Scientist: The target is a beta-lactamase from Pseudomonadota, possibly just one domain of it: MLKTLLISTFTITLSFSVWANDAFFQGAEALDKGDVKSAISLFEKAYSEGHSIAPYTIGVLYEKGEGVKQDFYQAKIWYTKAADKGHEGAKSRLPFVEAQITALEEGN

The starting binder is a nanobody, numbered sequentially along its chain: EVQLQASGGGFVQPGGSLRLSCAASGAIVDILLMGWFRQAPGKEREFVSAITADSTGEHYYADSVKGRFTISRDNSKNTVYLQMNSLRAEDTATYYCAWYVLDSYGRFRLYWGQGTQVTVSS

In silico complex, binder last:
Amino acid sequence: MLKTLLISTFTITLSFSVWANDAFFQGAEALDKGDVKSAISLFEKAYSEGHSIAPYTIGVLYEKGEGVKQDFYQAKIWYTKAADKGHEGAKSRLPFVEAQITALEEGN
Amino acid sequence: EVQLQASGGGFVQPGGSLRLSCAASGAIVDILLMGWFRQAPGKEREFVSAITADSTGEHYYADSVKGRFTISRDNSKNTVYLQMNSLRAEDTATYYCAWYVLDSYGRFRLYWGQGTQVTVSS
């Protein structure tokens, strides 16, 4: 029983490791099917594996309000994570998102 | 609708080179990522390479192709390329392009192209 369970777990783990570089596309596929929770989890997995595109994508979702309610504070958080990984698109979006936050706080 | 057309596959000897192209058409509002996947008979589809659409052109490669394959893009033609050098038998597969975009209906969508066959054989 233990050896059989280890073999099954090993096979799943090995397959998962081979697919680690495409966790972002798995997340995008989940989002396309409307499964936002799974998509975000897969994007966070891609982020933990060093892919700056994943937090950038989450930032875009919050900035545009597609699939989630628009939230410039969340967009800033996620763009900052992508920028810390060297994503230039996220760096260029941060000033626009920060201006929106400032406008919200001043125009209340 | 966004449509993707992949091309450039063929037969090549080991050590040879091929260049794949994938052109996108349709109303695209924003592009996040463009990538290549491949699937050999009896195997699962696997990631090959991806490039971001922003000015940085940040790129990613599967370990099995790193140093041999180069992804690039031409945003003026809505086209992504995969230059495949030092081809090996294990690179034999159907190659698919995939784009993650914001379409004109306001949806974040993953679009897939039709496959183009790459065969590396003596």

All structures and binding effects here are predictions from computer models, not measurements.

Should Phe108Asp + Leu110Pro go into the affinity-maturation round?

Colleague: No; the pair is predicted to undermine binding severely. In the starting design's CDR3, Phe108 rests on the target's Val60 and Leu61, and Leu110 on its Phe25, Ala28 and Glu29. The variant has no reliable pose. Aspartate is a poor match for a greasy patch and proline constrains the backbone, so either could be responsible. The start remains the incumbent, our best design so far.

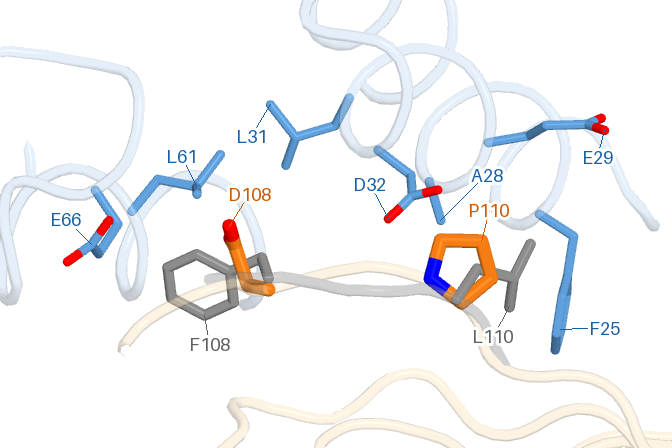
Phe108Asp + Leu110Pro near target Phe25, Ala28, Glu29 and Leu61, with old side chains gray, new ones orange and target residues blue. Each close-up shows one of several predicted models, with close polar atoms joined by dashes; the discussion ignores those that don't recur across predictions.

Scientist: Leu33Val + Leu110Pro: good idea or bad idea for binding?

Colleague: Bad idea; predicted binding drops. Leu33, in CDR1, lies against the target's Phe24 and Phe25, which the shorter valine may struggle to reach. But the proline is here too, and with no dependable pose the effects can't be separated.

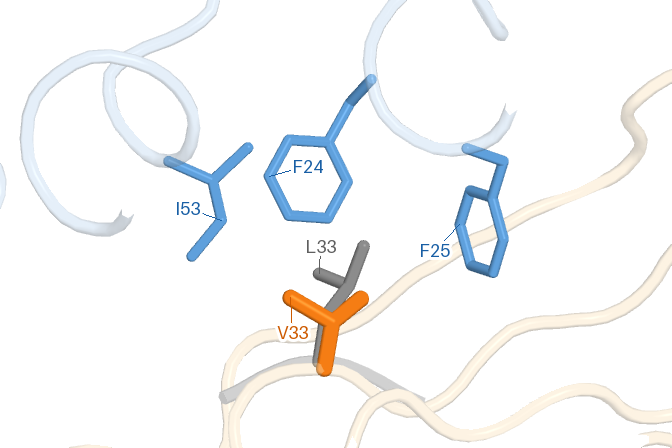
Leu33Val beside target Phe24, Phe25 and Ile53.

Scientist: Would swapping the incumbent for Leu32Arg + Asp54Glu improve our hit?

Colleague: No, it's a predicted setback. CDR1's Leu32 sits against target Thr57, while CDR2's Asp54 only grazes target His87 and Glu88. Arginine puts a charge at a packing position, and glutamate extends an acid near another acid. Both could be costly, though the variant's placement is too uncertain to tell.

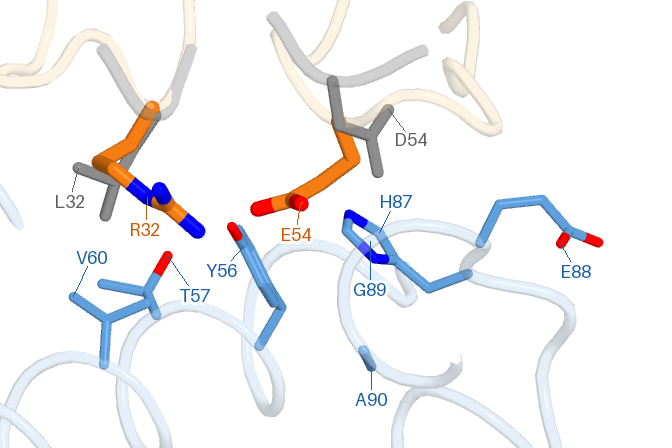
Leu32Arg + Asp54Glu with target Tyr56, Thr57, His87 and Glu88.

Scientist: Classify the effect of Gly35Asn + Thr56Asp on binding: increased, decreased or unchanged?

Colleague: Decreased, in the prediction, and no clear pose emerges. Gly35 in CDR1 just brushes target Phe25, and Thr56 in CDR2 has no consistent partner. So little contact is at stake that it doesn't explain the loss.

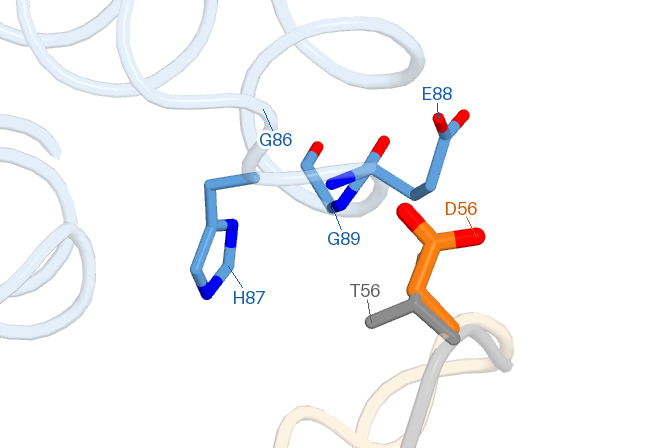
Thr56Asp near target Gly86, His87 and Glu88.

Scientist: Is Thr52Leu + Ala98Phe worth taking into affinity maturation?

Colleague: It's optional; predicted binding seems unaffected. Leucine at CDR2 position 52 skims target Ile53, as threonine does. CDR3's Ala98 touches target Phe25, but the bulkier phenylalanine finds no lasting contact, and the binder shifts. Its Tyr60 takes up packing on Phe25 as its Phe37 lets go. Binder Glu58 gains a hydrogen bond to target His51, while binder Arg109 loses its salt bridge to target Asp32. These trades may cancel, and the incumbent stays.

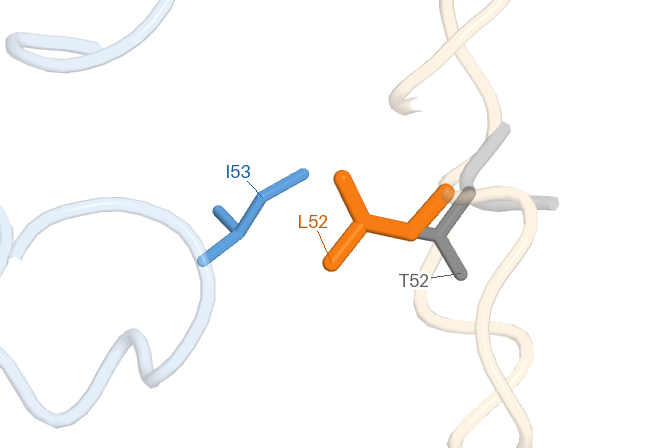
Thr52Leu next to target Ile53.

Scientist: Is Leu32Ile + Gly35Glu a good or bad idea?

Colleague: Bad; modelled binding falls, without a trustworthy pose. Isoleucine keeps the hydrophobic character of the side chain facing target Thr57 but changes its shape. Glutamate brings a charge close to target Phe25, which looks harsher, though neither edit is tested alone.

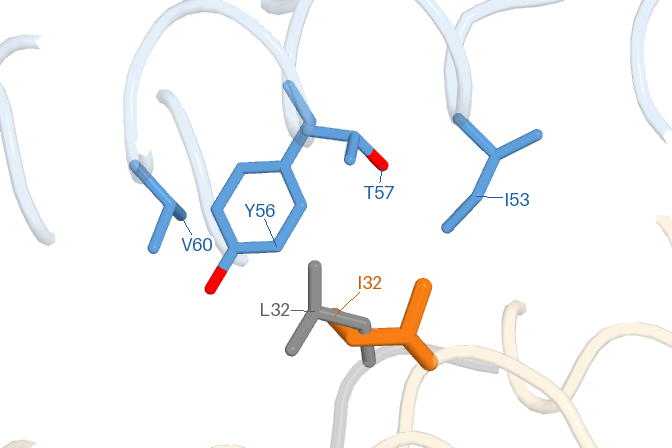
Leu32Ile among target Ile53, Tyr56, Thr57 and Val60.

Scientist: Would Glu58Ser + Phe108Asp improve on the incumbent?

Colleague: No, it's predicted to be a major setback. The edits remove the CDR2 glutamate that hydrogen-bonds to target Ser52 and the ring covering target Val60 and Leu61, and the binder has no convincing placement. Both variants carrying Phe108Asp fall sharply, which suggests that patch needs a hydrophobic partner, although each has a second edit.

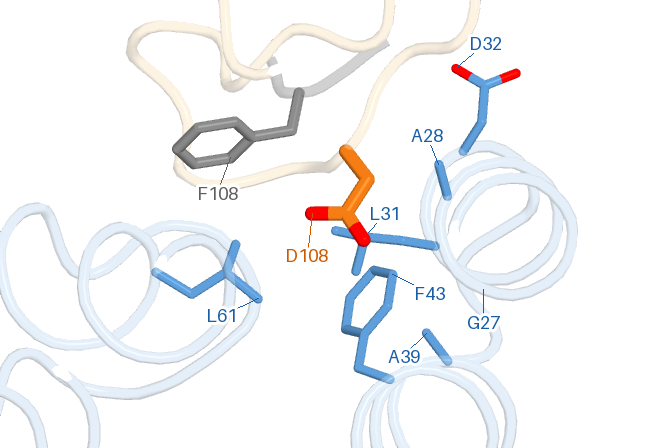
Phe108Asp near target Ala28, Leu31, Asp32 and Leu61.

Scientist: How would you classify Thr56Leu: binding increased, decreased or unchanged?

Colleague: Unchanged, as computed, so it isn't kept. Where threonine has no regular contact, leucine lightly touches target Ser52 and Lys85, and the salt bridge from binder Arg109 to target Asp32 disappears. Position 56 seems peripheral enough to take a larger side chain.

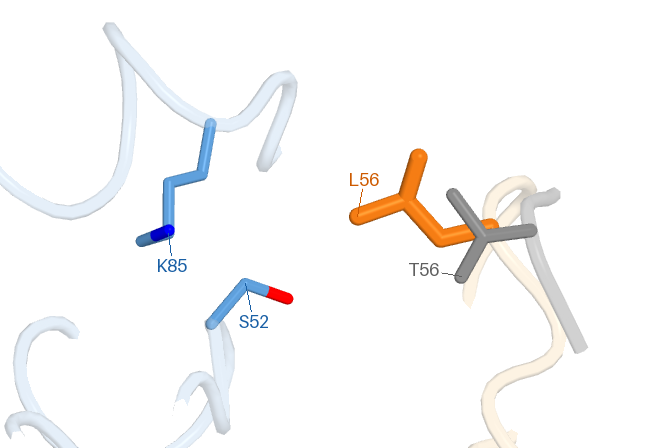
Thr56Leu with target Ser52 and Lys85.

Scientist: Should Gly35Leu go forward?

Colleague: There's no need; predicted binding is about the same. Leucine loses glycine's faint contact with target Phe25, and the pose moves. Binder Asp30 and Thr52 now meet target Tyr56 and Phe24, respectively, and binder Glu58 hydrogen-bonds to target His51. In exchange, binder Phe37 leaves Phe25, Tyr100 leaves Phe24 and the Arg109 salt bridge goes. The extra bulk seems to be absorbed by rearrangement.

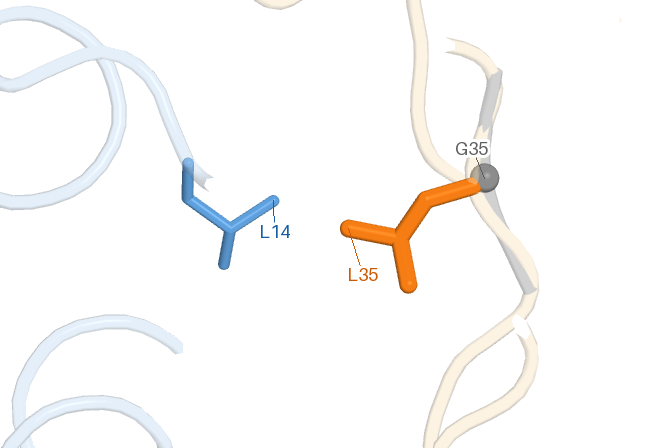
Gly35Leu with target Leu14.

Scientist: Thr56Leu + Tyr100Gly: good or bad for binding?

Colleague: Neither, really; modelled binding holds steady. CDR3's Tyr100 lies against target Phe24, Ala28 and Thr57, and glycine gives all that up. However, the binder adopts a different pose, with Leu56 against target Gly50 and His51. That may compensate, so it doesn't show that the ring is dispensable in the original pose. We still keep the starting design.

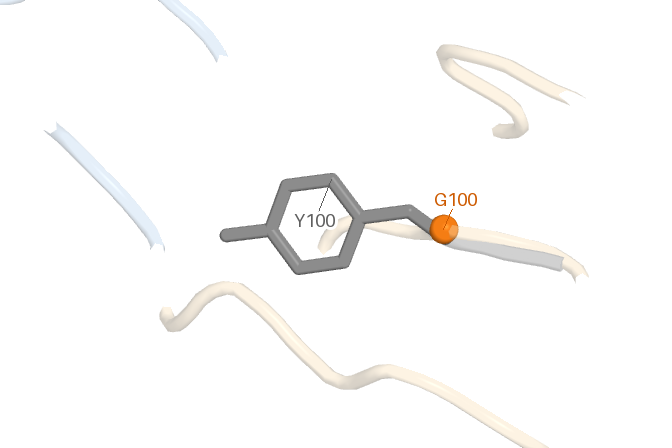
The Tyr100Gly site, with no target residue close enough to be drawn.

Scientist: Would replacing the incumbent with Asp30Trp + Leu110Pro help?

Colleague: No, the prediction is a step back, with no settled pose. Asp30 in CDR1 has no stable target contact to lose, whereas proline again replaces the leucine on target Phe25, Ala28 and Glu29. Every variant containing Leu110Pro fares worse, making it a suspect, though it never appears alone.

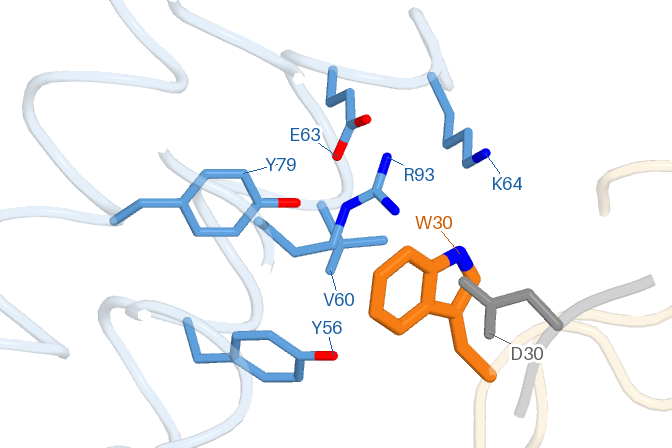
Asp30Trp near target Tyr56, Val60, Glu63 and Lys64.

Scientist: Does Tyr100Phe increase binding, decrease it or leave it unchanged?

Colleague: It increases predicted binding by a large margin, and this variant becomes the incumbent. The ring keeps its contacts with target Phe24, Ala28 and Thr57 and adds target Leu31. The only chemical difference is tyrosine's hydroxyl. Burying a polar group without a good hydrogen-bond partner is costly, so phenylalanine probably settles more easily into this largely hydrophobic site between helices.

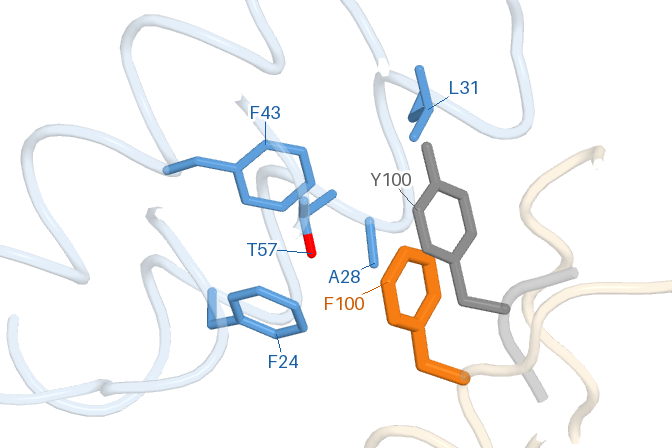
Tyr100Phe among target Phe24, Ala28, Leu31, Phe43 and Thr57.

Scientist: Does Arg107Ile belong in the maturation round?

Colleague: It's optional; computed binding hardly moves from the Phe100 incumbent, so we leave it out. Both side chains at this CDR3 position make only glancing contact with target Glu66. The arginine's opposite charge apparently contributes little at that distance.

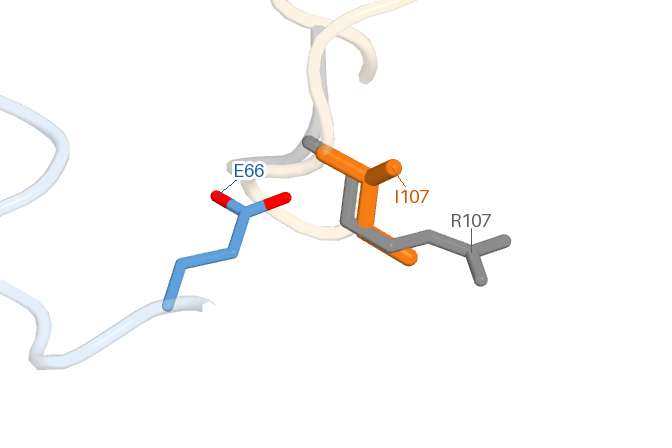
Arg107Ile beside target Glu66.

Scientist: Good idea or bad: Asp54Asn + Phe100Met?

Colleague: Bad; predicted affinity drops steeply. Asn54 goes beyond aspartate's light touch, packing on target His87 and hydrogen-bonding to target Ser52. But Met100 retains only target Ala28, losing Phe24, Leu31 and Thr57. The pose shifts too: binder Phe108 leaves target Leu61, and binder Phe37 and Leu110 leave target Phe25. New contacts elsewhere, including binder Asp30 bonding to target Tyr56, evidently don't make up for that.

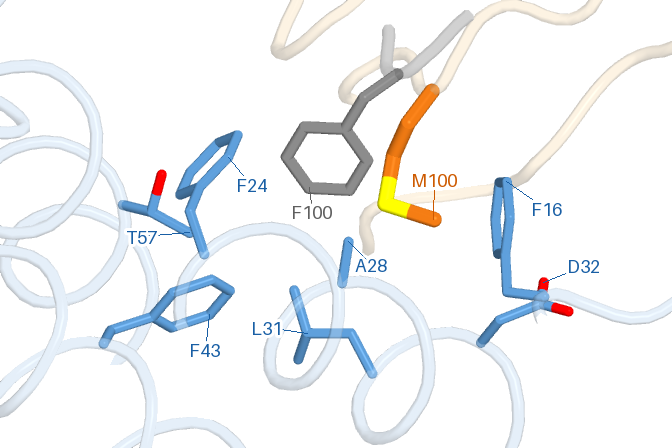
Phe100Met near target Phe24, Ala28, Leu31 and Thr57.

Scientist: Would switching to Leu33Trp + Ser55Ile improve our hit?

Colleague: No, it's a large predicted setback. Trp33 keeps target Phe24 and Phe25 and adds Ala28 and Ile53, while CDR2's Ile55 presses on target Glu88, which serine only skims. Yet binder Phe100 loses target Phe24, and binder Leu110 loses target Phe25 and Glu29. Tryptophan may crowd out these neighbours, though Ile55 could share the blame. An edit can gain contacts of its own while disrupting more valuable ones.

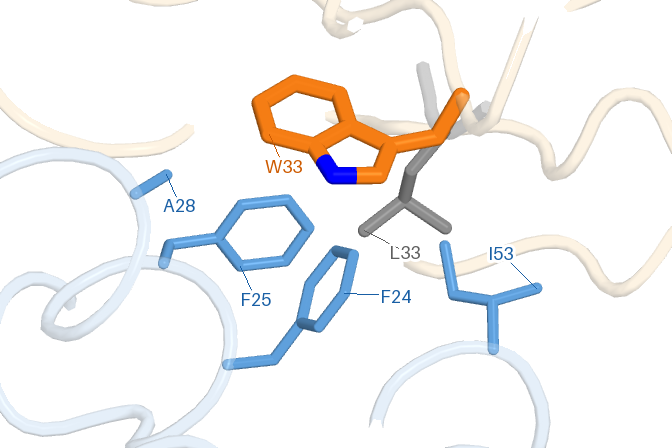
Leu33Trp against target Phe24, Phe25, Ala28 and Ile53.

Scientist: Classify Phe100Met by itself: increased, decreased or unchanged?

Colleague: Sharply decreased, in the model. Methionine touches target Ala28 and Asp32 but gives up Phe24, Leu31 and Thr57. New hydrogen bonds from binder Asp30 and Tyr60 to target Tyr56 and His51 don't rescue it. This edit alone is enough for a large loss, suggesting that a flexible hydrophobic chain can't fill the site as a broad, flat ring does.

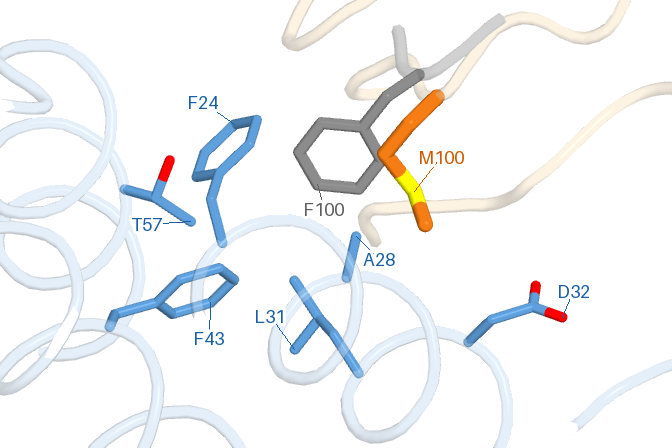
Phe100Met with target Phe24, Ala28, Leu31, Asp32 and Thr57.

Scientist: Should Leu33Arg + Thr56Leu go into affinity maturation?

Colleague: Yes; the pair is predicted to boost binding and becomes the incumbent, with Phe100 retained. Arg33 gives up leucine's contact with target Phe25, keeps Phe24, adds Ile53 and forms a salt bridge with target Asp22. Its long hydrocarbon stem can pack while its charged tip reaches the acid. Leu56 rests on target Gly86, just as threonine does in the previous incumbent. Since Thr56Leu is neutral in the starting design, arginine is the likelier contributor, but it isn't tested alone.

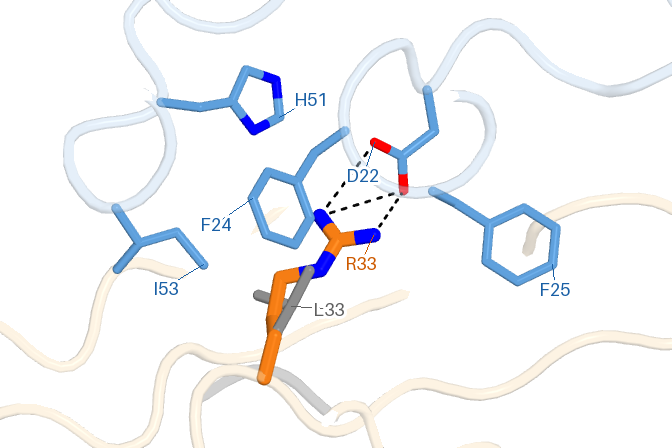
Leu33Arg with target Asp22, Phe24, Phe25 and Ile53.

Scientist: Is Val29Ser good or bad for binding?

Colleague: Neither; predicted binding stays level. Neither valine nor serine at this CDR1 position holds a contact with the target, which probably explains the indifference. The incumbent stands.

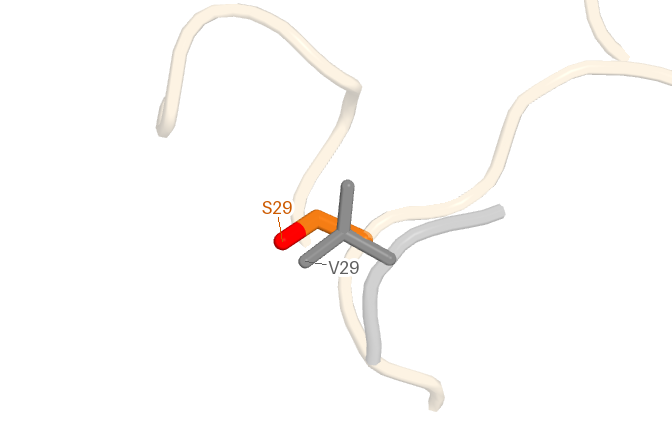
The Val29Ser site, with no target residue near enough to be drawn.

Scientist: Which design is best overall?

Colleague: The one carrying Leu33Arg + Thr56Leu + Tyr100Phe. It is predicted to bind far better than the start, although its modelled interface is only moderately confident. Its sequence is: EVQLQASGGGFVQPGGSLRLSCAASGAIVDILRMGWFRQAPGKEREFVSAITADSLGEHYYADSVKGRFTISRDNSKNTVYLQMNSLRAEDTATYYCAWFVLDSYGRFRLYWGQGTQVTVSS

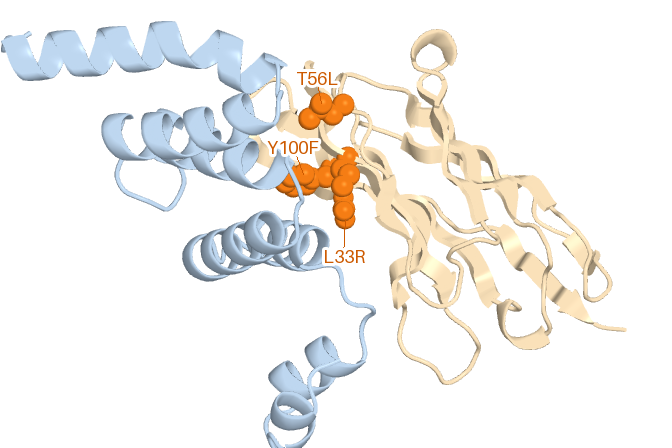
The whole final complex, with the target pale blue, the binder pale orange and the side chains of Leu33Arg + Thr56Leu + Tyr100Phe as orange spheres.

Scientist: So what does this target want from a binder?

Colleague: The predictions favor hydrophobic packing on its helices, with well-placed polar contacts alongside. The clearest preference is phenylalanine at binder position 100, against target Phe24, Ala28, Leu31 and Thr57. They also favor keeping binder Phe108 on target Val60 and Leu61, and binder Leu110 on target Phe25, which the framework's Phe37 and Trp112 help cover.

For polar contacts, they favor arginine at binder position 33 reaching target Asp22, seen only together with Leu56, and the best design retains binder Glu58 hydrogen-bonded to target Ser52. Binder positions 29 and 107 look tolerant, and the Arg109 salt bridge seems expendable.

The firmest thing to avoid is trading Phe100 for methionine or back to tyrosine. On evidence from paired edits only, the predictions also argue against aspartate at 108, proline at 110, tryptophan at 33 and polar side chains at 35.